The surface covered by the binder lay near the amino terminus of a methyltransferase from Lewinellaceae, where a proline-rich loop, a short helix and a second loop ran together. The binder was a nanobody, numbered here sequentially along its chain, as is the target. All structures and reported effects came from computed predictions, and none was measured.

Target sequence: MLNATLPPPPPHYNRLATLCVVNGFTMPSALPEGQLLRTLVASKPGGNILELGTGMGLSLAWMVDGLRGGASILSLDNDTQLVDIVSAEIQNPDVTILTVDGDAWIQQYDGPKFDLIFADTWPGKYRFLEETIDLLAPGGLYVADDMNEQANWPEGHAEKAAKLIETLIDHPKLDCTYLDWSTGVILGTRL

Starting nanobody: QVQLVQSGGGLVQAGGSLRLSCAASVRLDDLLLIGWYRQAPGKQRELVADILADDFTLYADSGKGRFTISRDNAKNTVYLQMNRLKPEDTAVYYCHAIVWYDLNNRAWGQGTQVTVSS

Modelled complex:
Amino acid sequence: MLNATLPPPPPHYNRLATLCVVNGFTMPSALPEGQLLRTLVASKPGGNILELGTGMGLSLAWMVDGLRGGASILSLDNDTQLVDIVSAEIQNPDVTILTVDGDAWIQQYDGPKFDLIFADTWPGKYRFLEETIDLLAPGGLYVADDMNEQANWPEGHAEKAAKLIETLIDHPKLDCTYLDWSTGVILGTRL
Amino acid sequence: QVQLVQSGGGLVQAGGSLRLSCAASVRLDDLLLIGWYRQAPGKQRELVADILADDFTLYADSGKGRFTISRDNAKNTVYLQMNRLKPEDTAVYYCHAIVWYDLNNRAWGQGTQVTVSS
């Protein structure tokens, strides 16, 4: 149970949330997961952070608030409109937001490994999972949410999510824990 | 669940003024936005004015220059001052709010009738 006094939202969050409401976007807002993401990013001072699925930048705003020691974030989305909106609001030299095809990017990336990957879209979760795990440095974190069944899920998606959880828990390259909390969170450390 | 309790409104002659109030069950600092919609008979509900968490205000064209939205954090209350009222302003006015941490749940007040006679 949270305290009666809520923590303040991170910088940029309210502006991006207002833009969600004004543009009619239905964006889930899970306060505990935002706070977790901020904490996990803060555990990686100077680290390379990847977000797969920028969306309207609500999770990104939390992660930016966690940056320490020259850490940087690369955030990817295939939707040019969303990337343009979020890039205009979050103008931070340590944050790069790109419009790319996630499937292609994951397969073609040959740069430095990441210390944390937040997988918020099908690329890196339900497609190209192995390739995504290979982008992590040893000790790096794989983080995914929306793993618990929700009323708005299409038929059959719950089975896909359950199978993904099973795959990650048994994965030879990860030490994963499934958190049955909030929207359902996977937290895995690259071995 | 956010509860919104409205007060004010009533009958006024054209050119007159009214002040609407909306008291929230949560601190105003926990709101992403709070403001008013209105609905005239046979018409769709339309935005009148919003005040955001950073005190930025949005006004619909129909009331711009005549209506002023303001807040009193100590009372968890927002006010809509309506001046130079016109018969076209006759409607039920609904307070609405969204908390910053749950964007999918818009709360509504009970509604307040405003009637502007010619």
């Amino acid at each position: 149970m949270l305290n009666a006094t809520l923590p303040p939202p991170p910088p940029h969050y309210n502006r991006l949330a207002t833009l969600c409401v004004v543009n009619g976007f239905t964006m889930p807002s899970a306060l505990p997961e935002g706070q977790l993401l901020r904490t996990l990013v803060a555990s990686k001072p100077g680290g390379n952070i990847l977000e797969l699925g920028t969306g309207m930048g609500l999770s990104l705003a939390w992660m930016v608030d966690g940056l320490r020691g020259g850490a940087s974030i690369l955030s990817l989305d295939n939707d040019t409109q969303l990337v343009d909106i979020v890039s205009a609001e979050i103008q931070n030299p340590d944050v790069t937001i790109l419009t790319v095809d996630g499937d292609a990017w994951i397969q073609q990336y040959d740069g430095p490994k990441f210390d944390l990957i937040f997988a918020d879209t099908w690329p890196g979760k339900y497609r190209f999972l192995e390739e995504t795990i290979d982008l992590l440095a040893p000790g790096g974190l794989y983080v995914a949410d929306d793993m618990n069944e929700q009323a708005n899920w299409p038929e059959g998606h719950a089975e896909k999510a359950a199978k993904l959880i099973e795959t990650l828990i048994d994965h030879p390259k990860l030490d994963c824990t499934y958190l049955d909390w909030s929207t359902g969170v996977i937290l895995g450390t690259r071995l | 669940q956010v509860q919104l309790v409205q007060s004010g409104g009533g009958l006024v002659q054209a050119g007159g003024s009214l002040r609407l109030s909306c008291a929230a069950s949560v601190r105003l600092d926990d709101l992403l936005l709070i403001g008013w919609y209105r609905q005239a008979p046979g018409k769709q509900r339309e935005l009148v004015a919003d005040i955001l968490a950073d005190d930025f205000t949005l006004y619909a064209d129909s009331g711009k220059g005549r209506f002023t939205i303001s807040r009193d954090n100590a009372k968890n209350t927002v006010y809509l001052q309506m001046n130079r009222l016109k018969p076209e302003d006759t409607a039920v006015y609904y307070c609405h709010a969204i908390v910053w941490y749950d964007l999918n749940n818009r709360a509504w007040g009970q509604g307040t009738q405003v009637t502007v006679s010619s």

At the outset, the binder's CDR1 rested Asp30 on target Leu6, and Leu32 on Asn14 and Ala17. From CDR3, Ile98 met target Val21, Leu103 met Ala17, and Tyr101 lay against Leu6 and Leu31. Binder Trp100 packed among Pro9, Tyr13, Leu31 and Trp62, with a backbone hydrogen bond to Tyr13. Each trial was compared with the parent sequence, meaning the best design up to that point.

## Trial 1: position 53

A53W was predicted to improve binding. In CDR2, alanine had only grazed target Asn14, whereas tryptophan packed against both Asn14 and Arg15. The broad indole ring presumably covered helix surface beyond a methyl group's reach. The edit was kept.

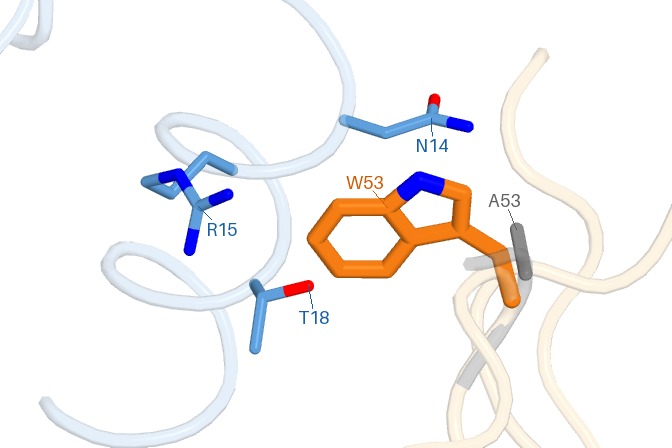
A53W beside target Asn14, Arg15 and Thr18, with the old side chain gray, the new one orange and target residues blue. Here and below, any dashes link polar atoms that lie close in one sampled model; the text counts only contacts that most of the models share.

## Trial 2: all three loops

Compared with the parent sequence, the binder carrying D30L, W53S, W100L and L103Y showed a loss of predicted affinity. The pose shifted. Leu100 retained only target Pro9 from tryptophan's pocket, Ser53 traded packing for a hydrogen bond to Asn14, and Tyr103 lay on Met27 instead of Ala17. New packing by binder Leu33 and Leu52 apparently did not compensate, and the edits were dropped.

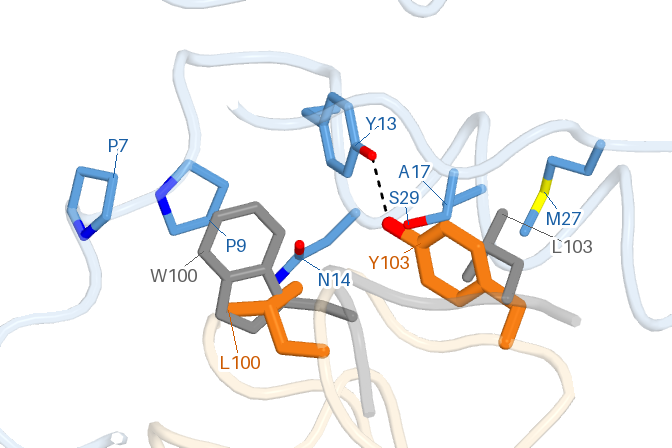
W100L and L103Y near target Pro9, Tyr13, Ala17 and Met27.

## Trial 3: CDR1 and CDR3

Following D30E, L32A, W100I and R106Y, the target was predicted to be bound far worse than by the parent sequence. No reliable pose emerged. Shrinking binder Leu32 and Trp100 may have removed important packing, but no single edit could be blamed.

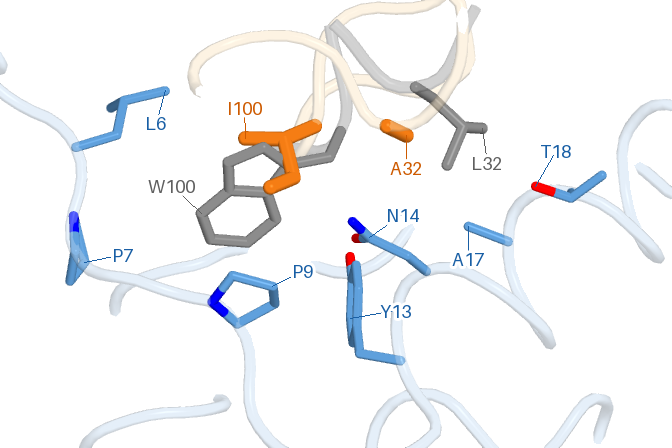
W100I and L32A near target Pro9, Tyr13, Asn14 and Ala17.

## Trial 4: positions 30, 98, 103 and 104

Together, D30S, I98V, L103R and N104G were expected to impair binding severely. The binder could not be placed with confidence. One possible cause was the charged arginine introduced where leucine had covered nonpolar target Ala17.

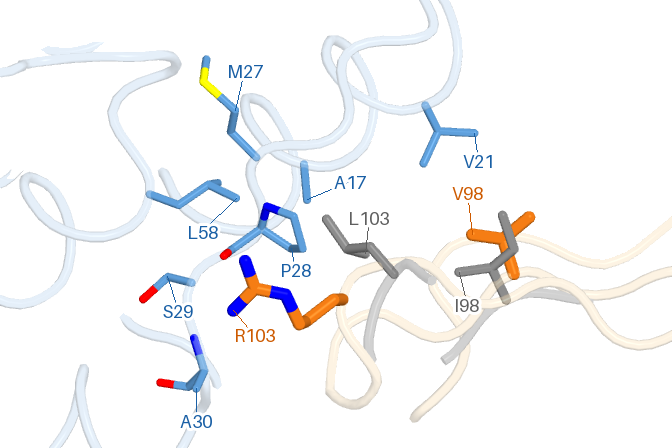
L103R and I98V, laid onto the parent's pose, near target Ala17, Val21 and Met27.

## Trial 5: positions 32, 98, 100 and 106

Relative to the parent sequence, the binder carrying L32I, I98E, W100L and R106K showed a large loss of computed affinity. It settled differently, with Ile32 on target Leu31, Leu100 on Leu6 alone, and Glu98 leaving Val21 to hydrogen-bond with Ser29. Binder Trp53 also lost Arg15. The new polar contact seemed a poor exchange for so much packing.

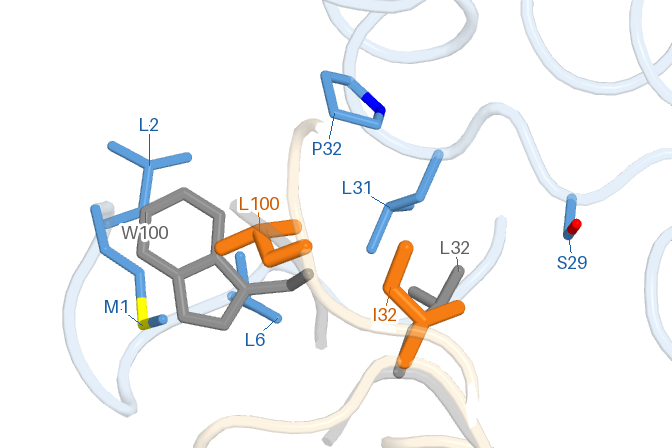
W100L and L32I, with the old binder laid onto the new pose, near target Leu6, Ser29 and Leu31.

## Trial 6: CDR2

After L52V and D54S, the target was expected to be bound much more weakly than by the parent sequence. No dependable pose was found. Binder Leu52 and Asp54 had merely brushed target Thr18 and Arg15, respectively, so the contacts did not explain the result.

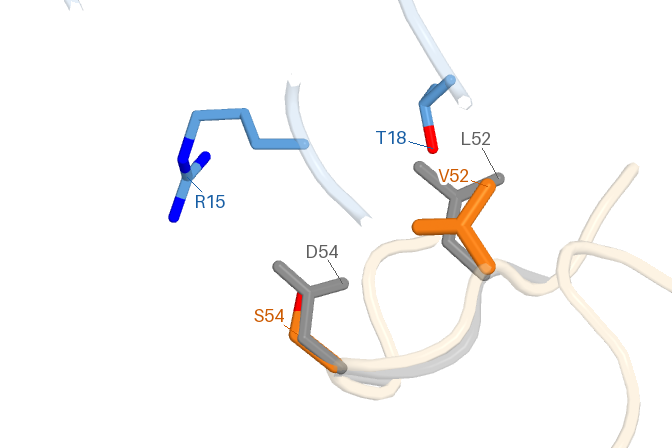
D54S and L52V, laid onto the parent's pose, near target Arg15 and Thr18.

## Trial 7: positions 30, 33, 58 and 98

D30I, L33I, L58I and I98L in combination were predicted to strengthen binding. Binder Ile30 packed on target Leu6, which aspartate by then scarcely reached. Ile33 closed onto target Val21 and Leu98 preserved contact there, while binder position 58 still had no consistent partner. A better match between aliphatic surfaces was the likely reason, although the credit could not be divided. All four edits were carried forward.

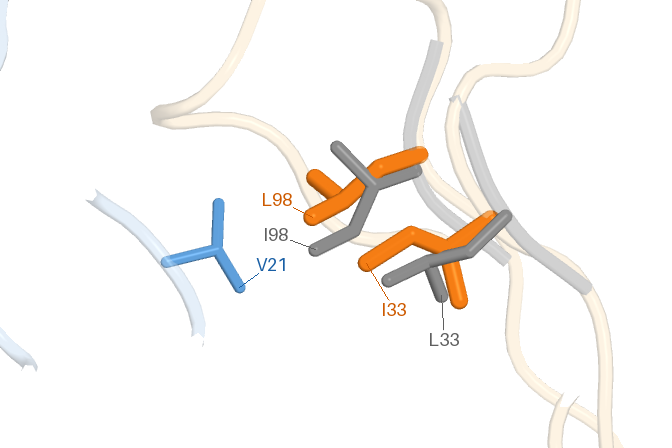
I98L and L33I beside target Val21.

## Trial 8: positions 32, 52, 100 and 103

Against the parent sequence, the binder carrying L32F, L52V, W100L and L103F showed a steep fall in predicted affinity. Its placement was uncertain. Leucine may have underfilled the pocket of binder Trp100, but the other edits could also have contributed.

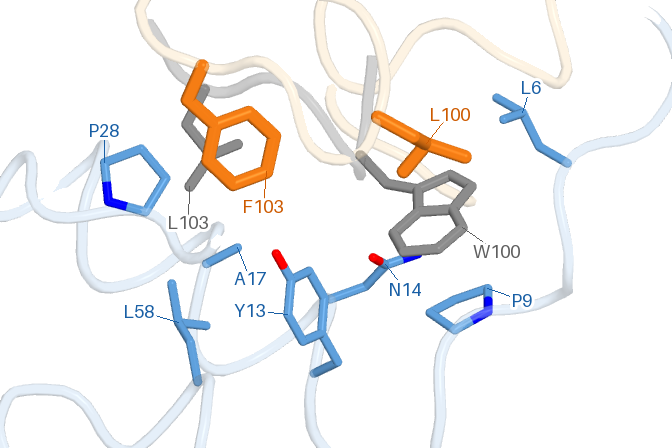
W100L and L103F near target Pro9, Tyr13, Ala17 and Leu58.

## Trial 9: positions 56 and 103

Following F56L and L103F, the target was predicted to be bound better than by the parent sequence. Binder Leu103 had touched Ala17 and Val21, and phenylalanine extended this to target Cys20 and Leu58, suggesting a nonpolar recess with room for a ring. Neighboring binder Asn104 gained a hydrogen bond to the backbone of Met27. Position 56 made no stable contact before or after. Both edits were kept.

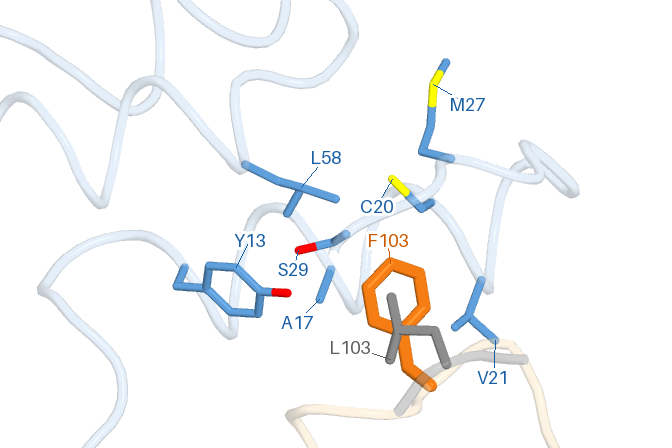
L103F among target Ala17, Cys20, Val21 and Leu58.

## Trial 10: position 103

F103L was expected to impair binding. Leucine held only target Ala17, giving up Cys20, Val21 and Leu58, and the hydrogen bond from binder Asn104 disappeared. This reversal isolated the ring's contribution, and phenylalanine stayed.

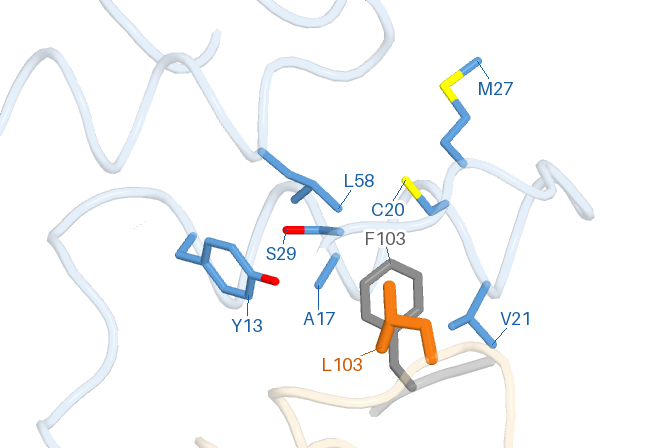
F103L among target Ala17, Cys20, Val21 and Leu58.

## Trial 11: positions 27 and 103

Compared with the parent sequence, the binder carrying R27K and F103L showed lower modelled affinity. Neither arginine nor lysine at binder position 27 engaged the target consistently. Leu103 touched Ala17 and Met27 but missed the rest of the recess, which probably accounted for the decline.

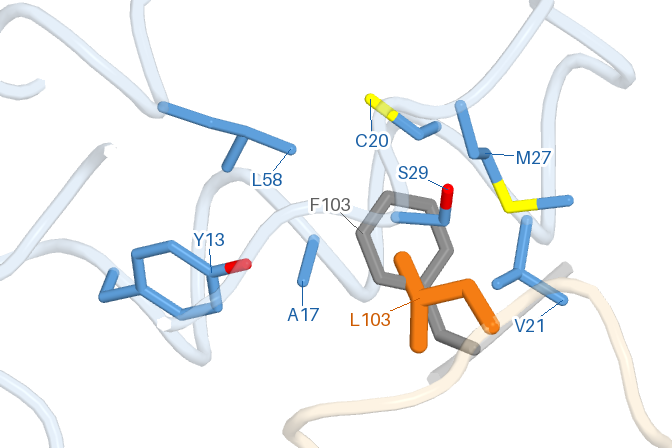
F103L near target Ala17, Cys20, Met27 and Leu58.

## Trial 12: positions 30, 32, 52 and 103

With I30L, L32W, L52F and F103N, the target was expected to be bound far worse than by the parent sequence. No credible pose resulted. The larger rings may have crowded the target helix, while small, polar asparagine seemed ill suited to the recess.

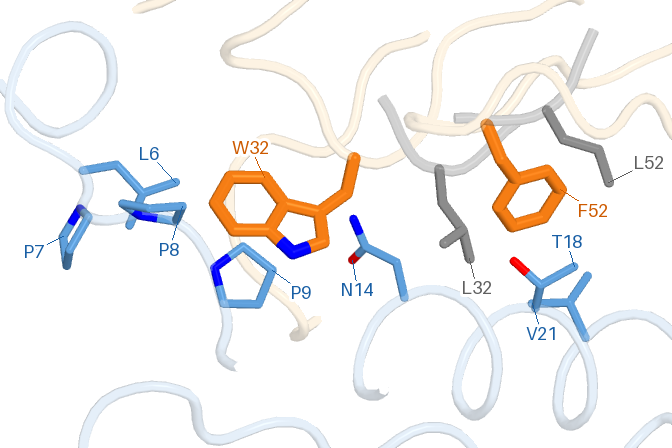
L32W and L52F near target Asn14, Thr18 and Val21.

## Trial 13: positions 32 and 101

L32A with Y101L was predicted to weaken binding greatly. The complex could not be modelled confidently. Both edits shrank packing side chains, binder Leu32 against target Asn14 and Ala17 and binder Tyr101 against Leu6 and Leu31, and either loss might have been responsible.

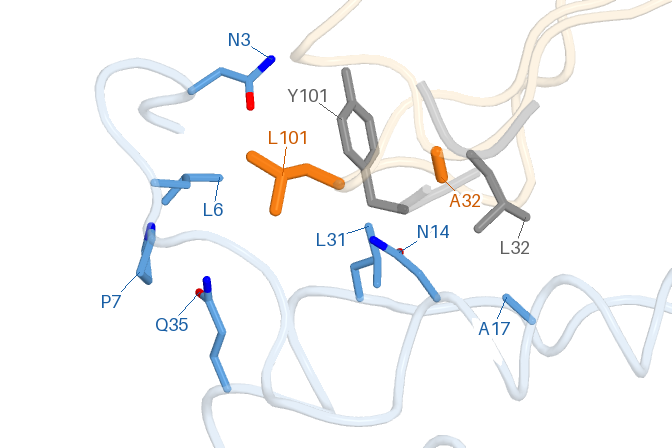
Y101L and L32A near target Leu6, Asn14, Ala17 and Leu31.

## Trial 14: position 100

Relative to the parent sequence, the binder carrying W100Y showed a large loss of predicted affinity. Tyrosine kept target Pro8, Pro9, Tyr13 and Leu31 and made backbone hydrogen bonds with Pro7 and Tyr13, but lost Leu6 and Trp62. Binder Val26 and Arg27 gained contacts near the target's amino terminus, while Ile33 left Val21 and Asn104 lost its hydrogen bond. The pocket appeared to need the full indole ring, even at the expense of added hydrogen bonds.

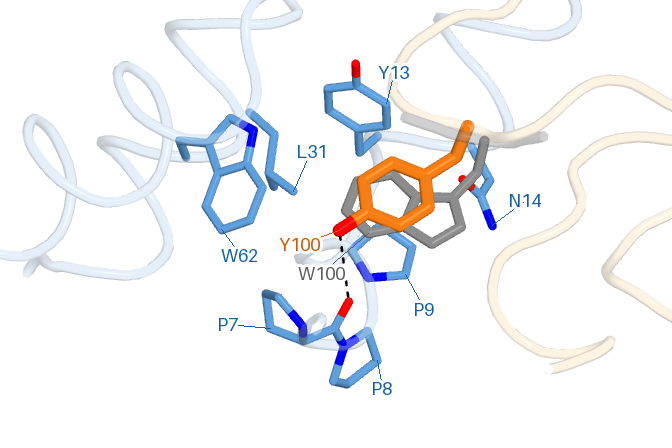
W100Y among target Pro7, Pro9, Tyr13, Leu31 and Trp62.

## Trial 15: position 32

Following L32P, the target was predicted to be bound much worse than by the parent sequence. No trustworthy pose remained. Proline may have forfeited leucine's packing on target Asn14 and Ala17, distorted CDR1 by restricting its backbone, or both.

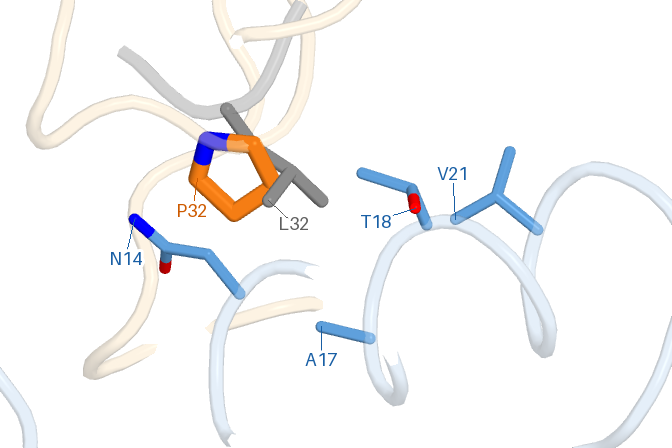
L32P beside target Asn14, Ala17, Thr18 and Val21.

## Trial 16: positions 52 and 103

L52H with F103I was expected to impair binding severely. Histidine only skimmed target Thr18 and Val22. Isoleucine kept Ala17 and Cys20 but lost Val21 and target Leu58, consistent with an underfilled recess, although histidine's share of the loss was unknown.

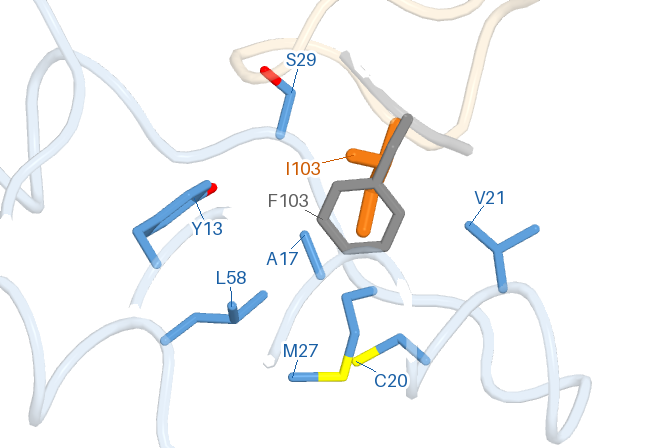
F103I among target Ala17, Cys20, Val21 and Leu58.

## The resulting design

The best design came from trial 9 and combined D30I, L33I, A53W, F56L, L58I, I98L and L103F. Its interface was modelled with confidence, and it was predicted to bind far better than the starting nanobody.

Final sequence: QVQLVQSGGGLVQAGGSLRLSCAASVRLDILLIIGWYRQAPGKQRELVADILWDDLTIYADSGKGRFTISRDNAKNTVYLQMNRLKPEDTAVYYCHALVWYDFNNRAWGQGTQVTVSS

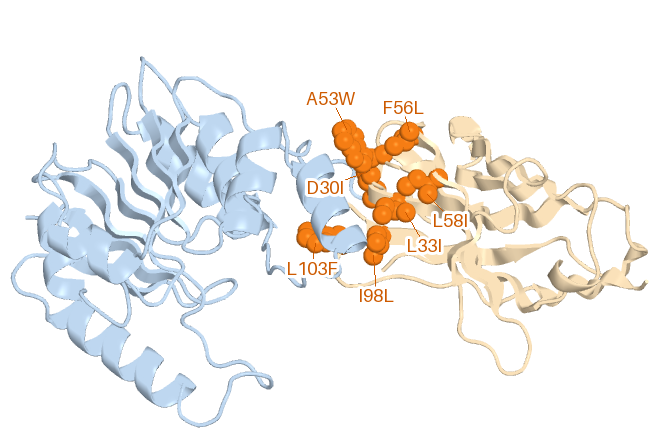
The final complex, with the target pale blue, the binder pale orange and side chains that differ from the start as orange spheres.

The predictions favored three aromatic anchors on the binder, each supported by a single-edit trial. Trp100 filled the pocket between the target's proline-rich loop, Tyr13, Leu31 and Trp62. Phe103 occupied the recess formed by target Ala17, Cys20, Val21 and Leu58, and Trp53 covered Asn14 and Arg15.

Around these, the predictions favored retaining binder Leu32 against the helix, where every replacement appeared in a much poorer design, though only proline was tested alone. Support was less direct for aliphatic Ile30 on target Leu6, Ile33 and Leu98 on Val21, aromatic Tyr101 on Leu6 and Leu31, and Asn104 bonded to the Met27 backbone. The predictions argued against shrinking the anchors, placing proline at position 32 and trading nonpolar packing for hydrogen bonds, and more tentatively against putting charges on the nonpolar patch or altering binder Leu52.